Designing a minibinder for a PadR family transcriptional regulator

The target is a bacterial PadR family transcriptional regulator.

Target sequence: MPTTEVELLQGTLDLLILKTLSLGPRHGAAVVRWLEQVTEGALVVEEGSLYPALHRLERKTWVSSEWGVSEHNRRVRFYALTPEGREQLLAQMEEFRRLVRLVTRVIAQSPGTAPR

Starting binder: MFKAFLKYFLQFIDKTPEEAYEELKKSGNWDLLNGLVEERKKFRKELERLLKRLRKGKATEGEDFAISIILKALVMMLVMIEGIEELRRKNQ

In silico complex, binder last:
């Protein structure tokens, strides 16, 4: 059940959505496609998990939405990253970079040798 | 495993795709990009393995955390790789 695993990883889904929208406004189907592209199909997000996440992000004011017209000339809901959402995304990405750098320092120390 | 990823990832971690592209163009060391591409493939395979375990209810708490880390890394690597390749195509 792909929906169940995504719900267990809810905070990561939120970050991925924010990152997707940082590339430009997208309707919900386009967000799902990008997430599938990023993982080459390993992670499939059902719309039943996606839209609660989008609504949560809207309540936090990190995402906004409005009606628009898709490439197929259909009325769809477009989602966009707000300035607050961009700040949150950047903060979380910087936190992740800091973690990677700290792990790198630890791994670069050979077993049995003191750091210099 | 993590050593190779960190070797290539650290070359890109603090750069925009534009900055990385200009440095690669100047140095000619495109093997750094190829290395990042290969590490992304390894991380994608590990993600697939861990997600299969999660779907079967066999994933540990440590594996749930690993999934979140791998997803963040894949996003950063994909954005960097695609950004550099787009700039490369535009400037052929």
């Amino acid at each position: 059940m792909p929906t169940t695993e995504v719900e267990l990883l809810q905070g990561t889904l939120d970050l991925l959505i924010l990152k997707t929208l940082s590339l430009g406004p997208r309707h919900g189907a386009a967000v799902v496609r990008w997430l599938e592209q990023v993982t080459e199909g390993a992670l499939v997000v059902e719309e039943g998990s996606l839209y609660p996440a989008l609504h949560r992000l809207e309540r936090k004011t990190w995402v906004s939405s409005e009606w628009g017209v898709s490439e197929h000339n259909r009325r769809v809901r477009f989602y966009a990253l707000t300035p607050e959402g961009r700040e949150q995304l950047l903060a979380q990405m910087e936190e992740f970079r800091r973690l990677v750098r700290l792990v790198t320092r630890v791994i670069a120390q050979s077993p049995g040798t003191a750091p210099r | 495993m993590f050593k190779a990823f960190l070797k290539y990832f650290l070359q890109f971690i603090d750069k925009t795709p534009e900055e990385a592209y200009e440095e690669l163009k100047k140095s000619g060391n495109w093997d750094l990009l190829n290395g990042l591409v290969e590490e992304r493939k390894k991380f994608r395979k590990e993600l697939e393995r861990l997600l299969k375990r999660l779907r079967k209810g066999k994933a540990t708490e440590g594996e749930d955390f690993a999934i979140s880390i791998i997803l963040k890394a894949l996003v950063m690597m994909l954005v960097m790789i695609e950004g550099i390749e787009e700039l490369r195509r535009k400037n052929q």

All structures and effects on binding here are a prediction model's guesses, presumably reasonable ones, and none has been measured.

Variant 1. What happens to binding when the binder carries E48R? Result: It likely stays put. On binder helix 3, E48 only grazes target A42, whereas the longer arginine hydrogen-bonds to the backbone of target E40. Binder R44 loses its own bond to that backbone, so the mutation may simply trade one donor for another. The starting design remains the running best.

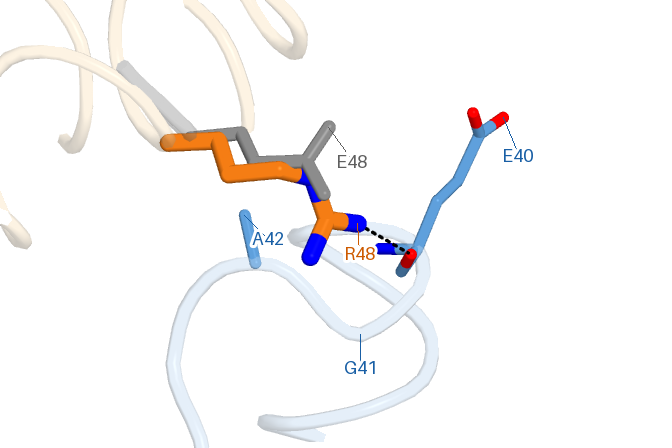
E48R, with the old side chain in gray, the new one in orange, and target E40, G41 and A42 in blue. These views use one predicted model apiece and draw its polar contacts as dashes; the description keeps to bonds found in a majority of the models.

Variant 2. Would you call R40H better, worse or a tie? Result: Worse, by prediction. Binder R40, on helix 3, forms a salt bridge with target E40 and a hydrogen bond to the backbone of target V38. Histidine is shorter and mostly uncharged, so it probably cannot do the same, although the variant cannot be placed reliably on the target.

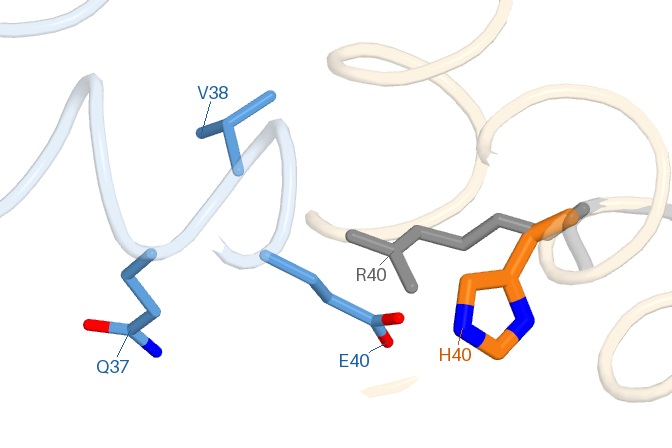
R40H laid onto the earlier design's pose, near target Q37, V38 and E40.

Variant 3. Is the effect of R40E with E82I on affinity positive, negative or null? Result: Negative, and predicted to be large. A glutamate at binder position 40 could repel target E40, the arginine's former partner. Binder E82, on helix 4, has no stable target contact to lose, but with paired mutations and no trustworthy pose we cannot divide the blame.

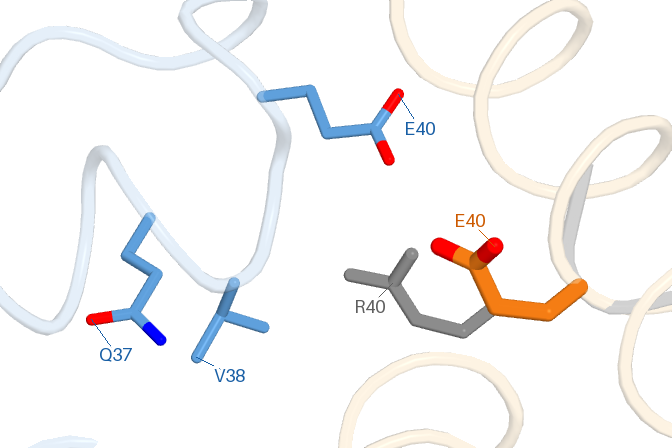
R40E overlaid on the earlier design's pose, beside target Q37, V38 and E40.

Variant 4. Does the L47V variant hold on to the target more tightly? Result: Seemingly not; its predicted grip stays similar. L47 on binder helix 3 rests against target T39 and A42, while the shorter valine only brushes A42. The pose shifts and contacts are exchanged: binder L10, for example, moves from target T104 to R97. Gains and losses may cancel, and L47 stays.

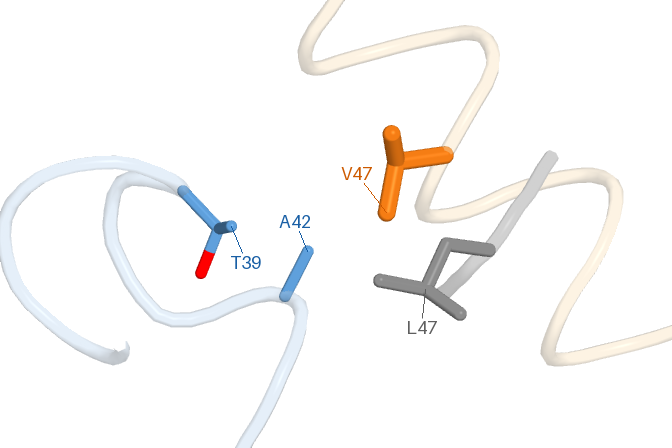
L47V with target T39 and A42.

Variant 5. Does F2N represent an improvement in binding? Result: No; modelled binding is neither better nor worse. F2, on binder helix 1, makes only glancing contact with target I107, and asparagine finds no lasting partner. In this design the ring seems to contribute little. The mutation is not kept.

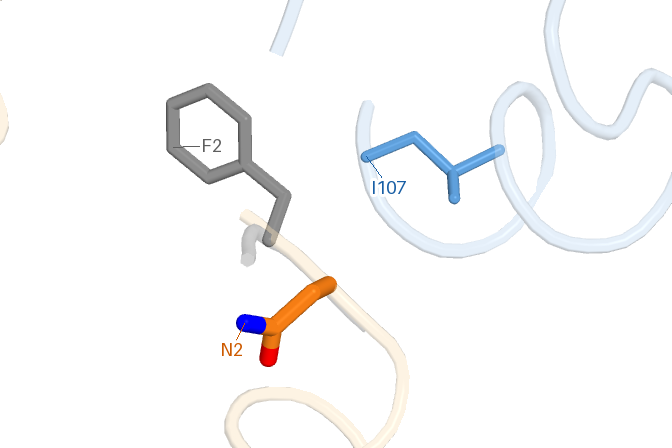
F2N with target I107.

Variant 6. What happens to binding in the L74Y variant? Result: It is predicted to fall sharply. L74, on binder helix 4, has no consistent contact with the target, and the variant's pose is uncertain, so the contacts do not explain the drop. Perhaps the larger, more polar tyrosine disturbs the packing of the binder's own helices.

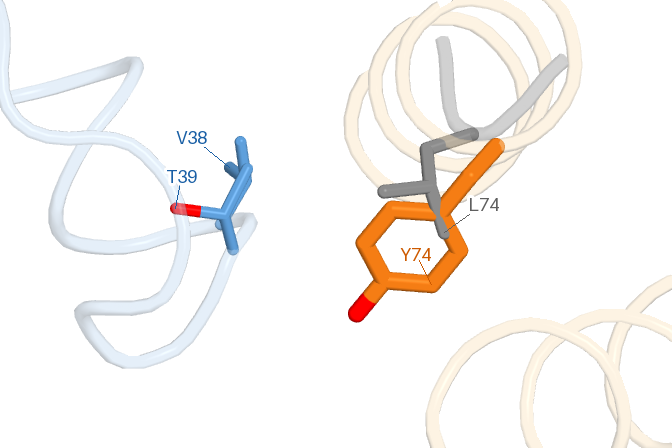
L74Y with target V38 and T39.

Variant 7. Is the combination of L54A and R55E better, worse or a tie? Result: Worse, as computed. On binder helix 3, L54 lies against target E5 and L8, while R55 forms a salt bridge with target E5 and a hydrogen bond to the backbone of target A42. Alanine offers less nonpolar surface, and glutamate reverses the charge. Either could hurt, and no dependable pose shows what replaces those contacts.

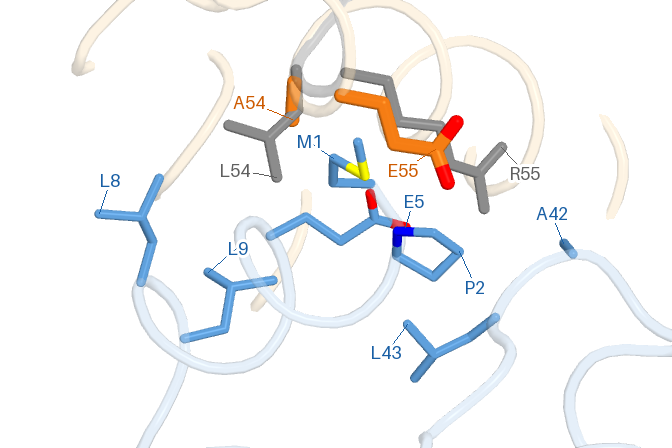
L54A and R55E laid onto the earlier design's pose, with target residues including E5, L8 and A42.

Variant 8. Is the effect of F9V on affinity positive, negative or null? Result: Negative, by prediction. F9 on binder helix 1 sits against target F96 and V100, a hydrophobic patch well suited to an aromatic ring. Valine is also hydrophobic but is probably too short to cover it, though its placement is unresolved.

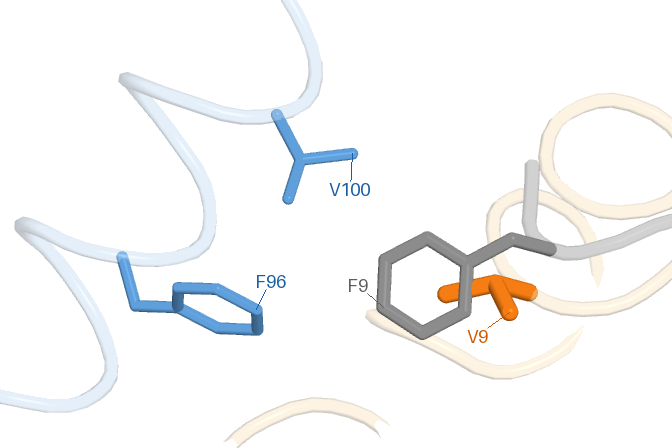
F9V with target F96 and V100.

Variant 9. Does D14P make the binder hold on more tightly? Result: Seemingly not; its modelled grip loosens. D14, in the loop after binder helix 1, forms a salt bridge with target R101. Proline removes the charge and restricts the backbone, and without a reliable pose we cannot tell which matters more. The starting design is still the running best.

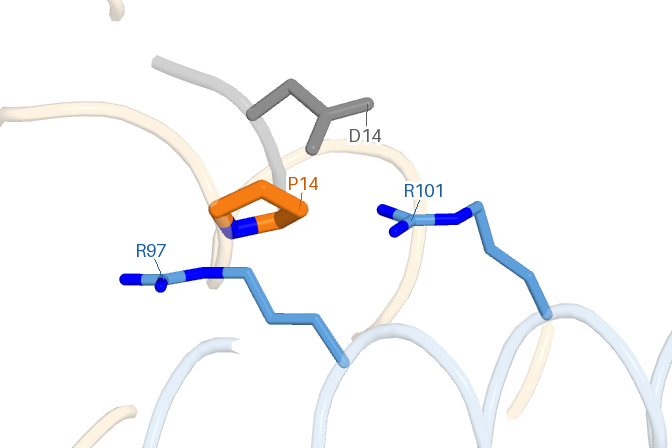
D14P overlaid on the earlier design's pose, near target R97 and R101.

Variant 10. Does I69F represent an improvement in binding? Result: Yes, a large predicted improvement. I69 on binder helix 4 touches only target F96. Phenylalanine keeps that contact and extends to target L99 and V100, while binder F65 also settles against L99. The broad ring appears to cover this hydrophobic patch more fully. I69F is carried forward as the running best.

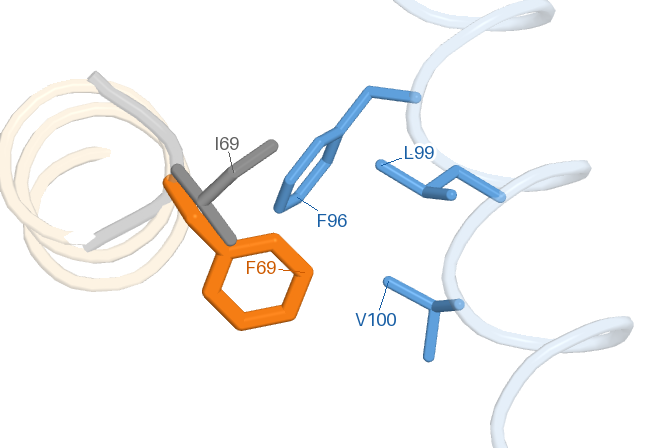
I69F with target F96, L99 and V100.

Variant 11. What happens to binding when I13F is added? Result: It is expected to go down. Binder I13, in the loop after helix 1, nestles against target R97 and V100, and its backbone hydrogen-bonds to R97. Phenylalanine keeps the R97 contacts but loses V100, and binder I67 parts from target L9. This spot seems to suit a compact, branched side chain better than a ring.

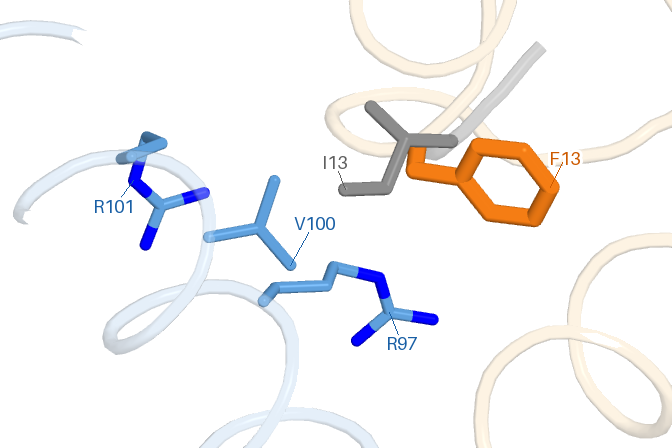
I13F with target R97, V100 and R101.

Variant 12. Would you tag L71Y with E82T as better, worse or a tie? Result: Far worse, by prediction. Both sit on binder helix 4. In the running best, L71 fits among target T12, L16 and L43, and E82 hydrogen-bonds to target Q37. Tyrosine may crowd a largely nonpolar site, and threonine may fall short of Q37. The pose is uncertain, and neither mutation is tested alone.

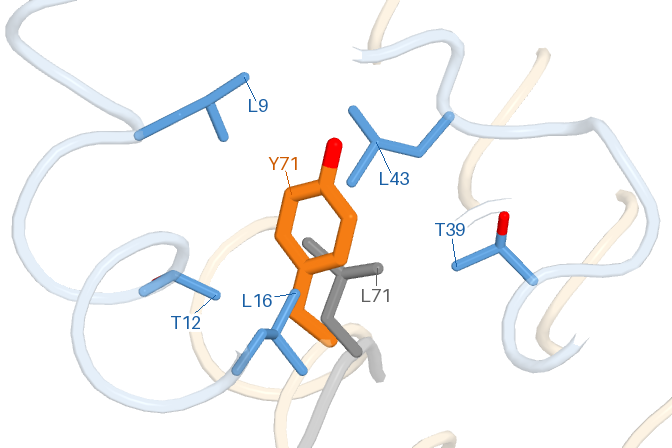
L71Y with target L9, T12, L16, T39 and L43.

Variant 13. Is the effect of E48R with D64N on affinity positive, negative or null? Result: Positive, as modelled. Where E48 only skims target A42, R48 leans on it and hydrogen-bonds to the backbone of target E40. On binder helix 4, D64 grazes target L9, while N64 has no steady partner. Binder L78 gains contact with target W34, and binder R40 loses its bonds to target V38 and E40, so these seem dispensable here. Removing acidic side chains may suit a surface bearing target E5 and E40. Yet E48R alone ties in variant 1, so the gain could reflect D64N, the pairing or the presence of F69. Both mutations join the running best.

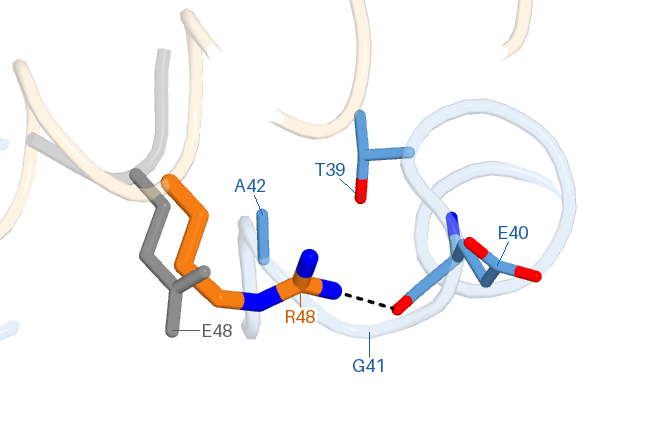
E48R with target T39, E40, G41 and A42.

Variant 14. Does the variant with D14A and L51H hold on more tightly? Result: Seemingly not; its predicted grip loosens greatly. Alanine gives up the binder loop's salt bridge with target R101. On helix 3, H51 keeps the leucine's contacts with target A42 and L43 and adds a hydrogen bond to the A42 backbone. However, binder R55 loses its own bond there, along with its salt bridge to target E5. The lost charge pairs, or a polar ring on a nonpolar patch, could explain the fall, but the mutations cannot be judged separately.

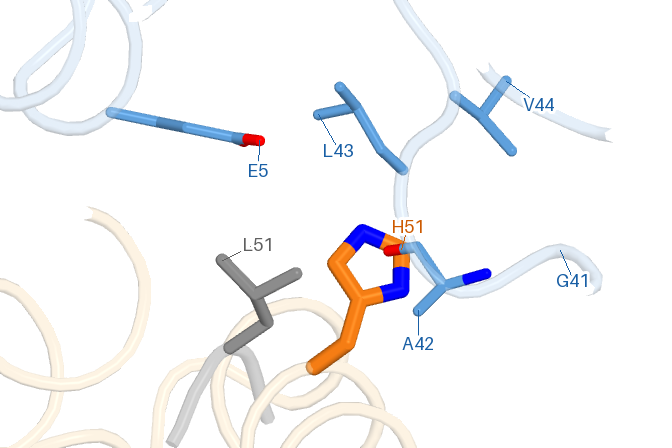
L51H with target residues including E5, A42 and L43.

Variant 15. Does I13F with A73F represent an improvement? Result: No, a large computed regression. Binder F13 again loses target V100, and now keeps only its backbone bond to target R97. On helix 4, F73 touches target F96 as alanine does, but binder F9 loses that contact, suggesting crowding. The drop exceeds that of I13F alone, which casts suspicion on A73F, although the running best has changed in between.

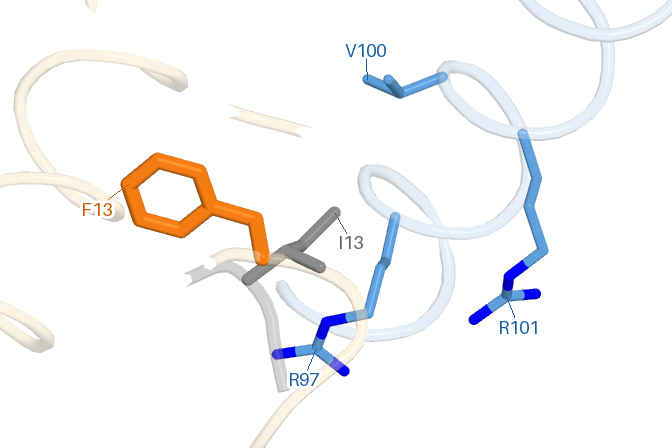
I13F beside target R97, V100 and R101.

Variant 16. What happens to binding in the F2D variant? Result: It is predicted to go down. In the running best, binder F2 lies against target V103 and I107. Aspartate makes no lasting contact, and nearby binder L6 comes away from target T104. Compared with the tie for F2N, the ring may now have more to lose, or a charge may be less welcome than an amide beside this nonpolar surface.

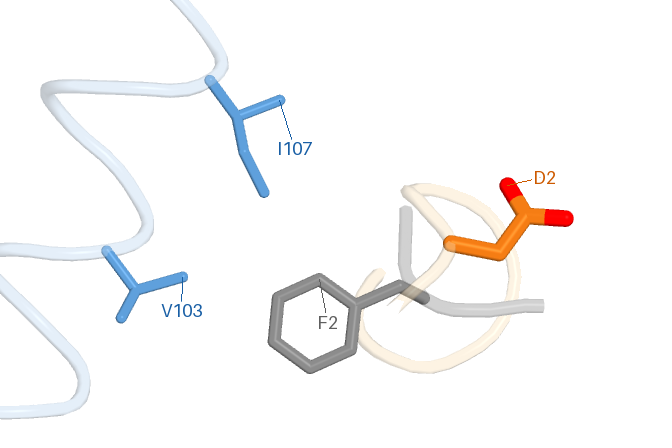
F2D with target V103 and I107.

Variant 17. Does the L78V variant hold on to the target more tightly? Result: Seemingly yes, as modelled. L78 on binder helix 4 touches target W34 and V38, while valine touches only V38. The contacts do not explain the gain, though a smaller side chain might let the helix sit more comfortably. L78V joins the running best.

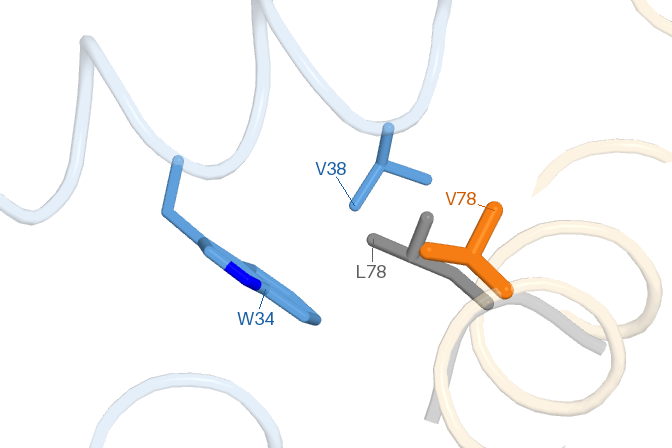
L78V with target W34 and V38.

The best design overall carries E48R, D64N, I69F and L78V. Its interface is modelled with confidence, and it is predicted to bind far better than the start.

Final binder: MFKAFLKYFLQFIDKTPEEAYEELKKSGNWDLLNGLVEERKKFRKELRRLLKRLRKGKATEGENFAISFILKALVMMVVMIEGIEELRRKNQ

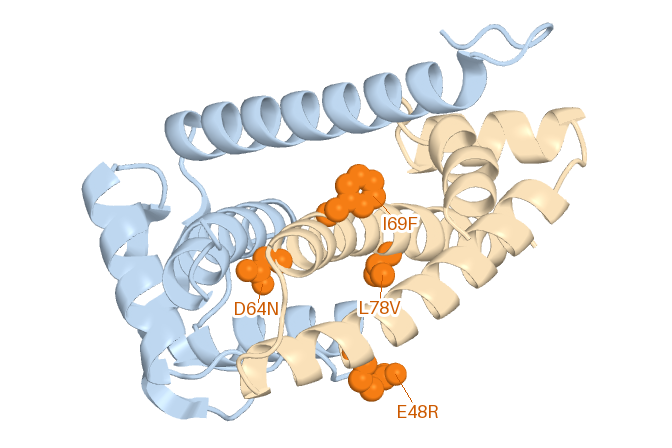
The whole final complex, with the target in pale blue, the binder in pale orange and side chains that differ from the start as orange spheres.

So what does this target want from a binder? The predictions favor generous hydrophobic cover of target F96, L99 and V100, with phenylalanine at binder positions 9 and 69, isoleucine at 13 and probably a small residue at 73. Binder F2 extends that cover to target V103 and I107. Leucines at binder positions 51, 54 and 71 meet the surface formed by target L8, T12, L16, A42 and L43, while valine is preferred to leucine at 78, against target V38.

Among polar contacts, the predictions favor an aspartate at binder position 14 facing target R101. The best design also uses arginines at 44, 48 and 55 to hydrogen-bond to the target backbone between Q37 and A42, and has a neutral asparagine at 64.

The predictions disfavor shrinking binder F9, or placing phenylalanine at 13, proline at 14, histidine at 40, tyrosine at 74 or aspartate at 2. On the weaker evidence of paired mutations, they also argue against acids at 40 and 55, histidine at 51, and large rings at 71 and 73.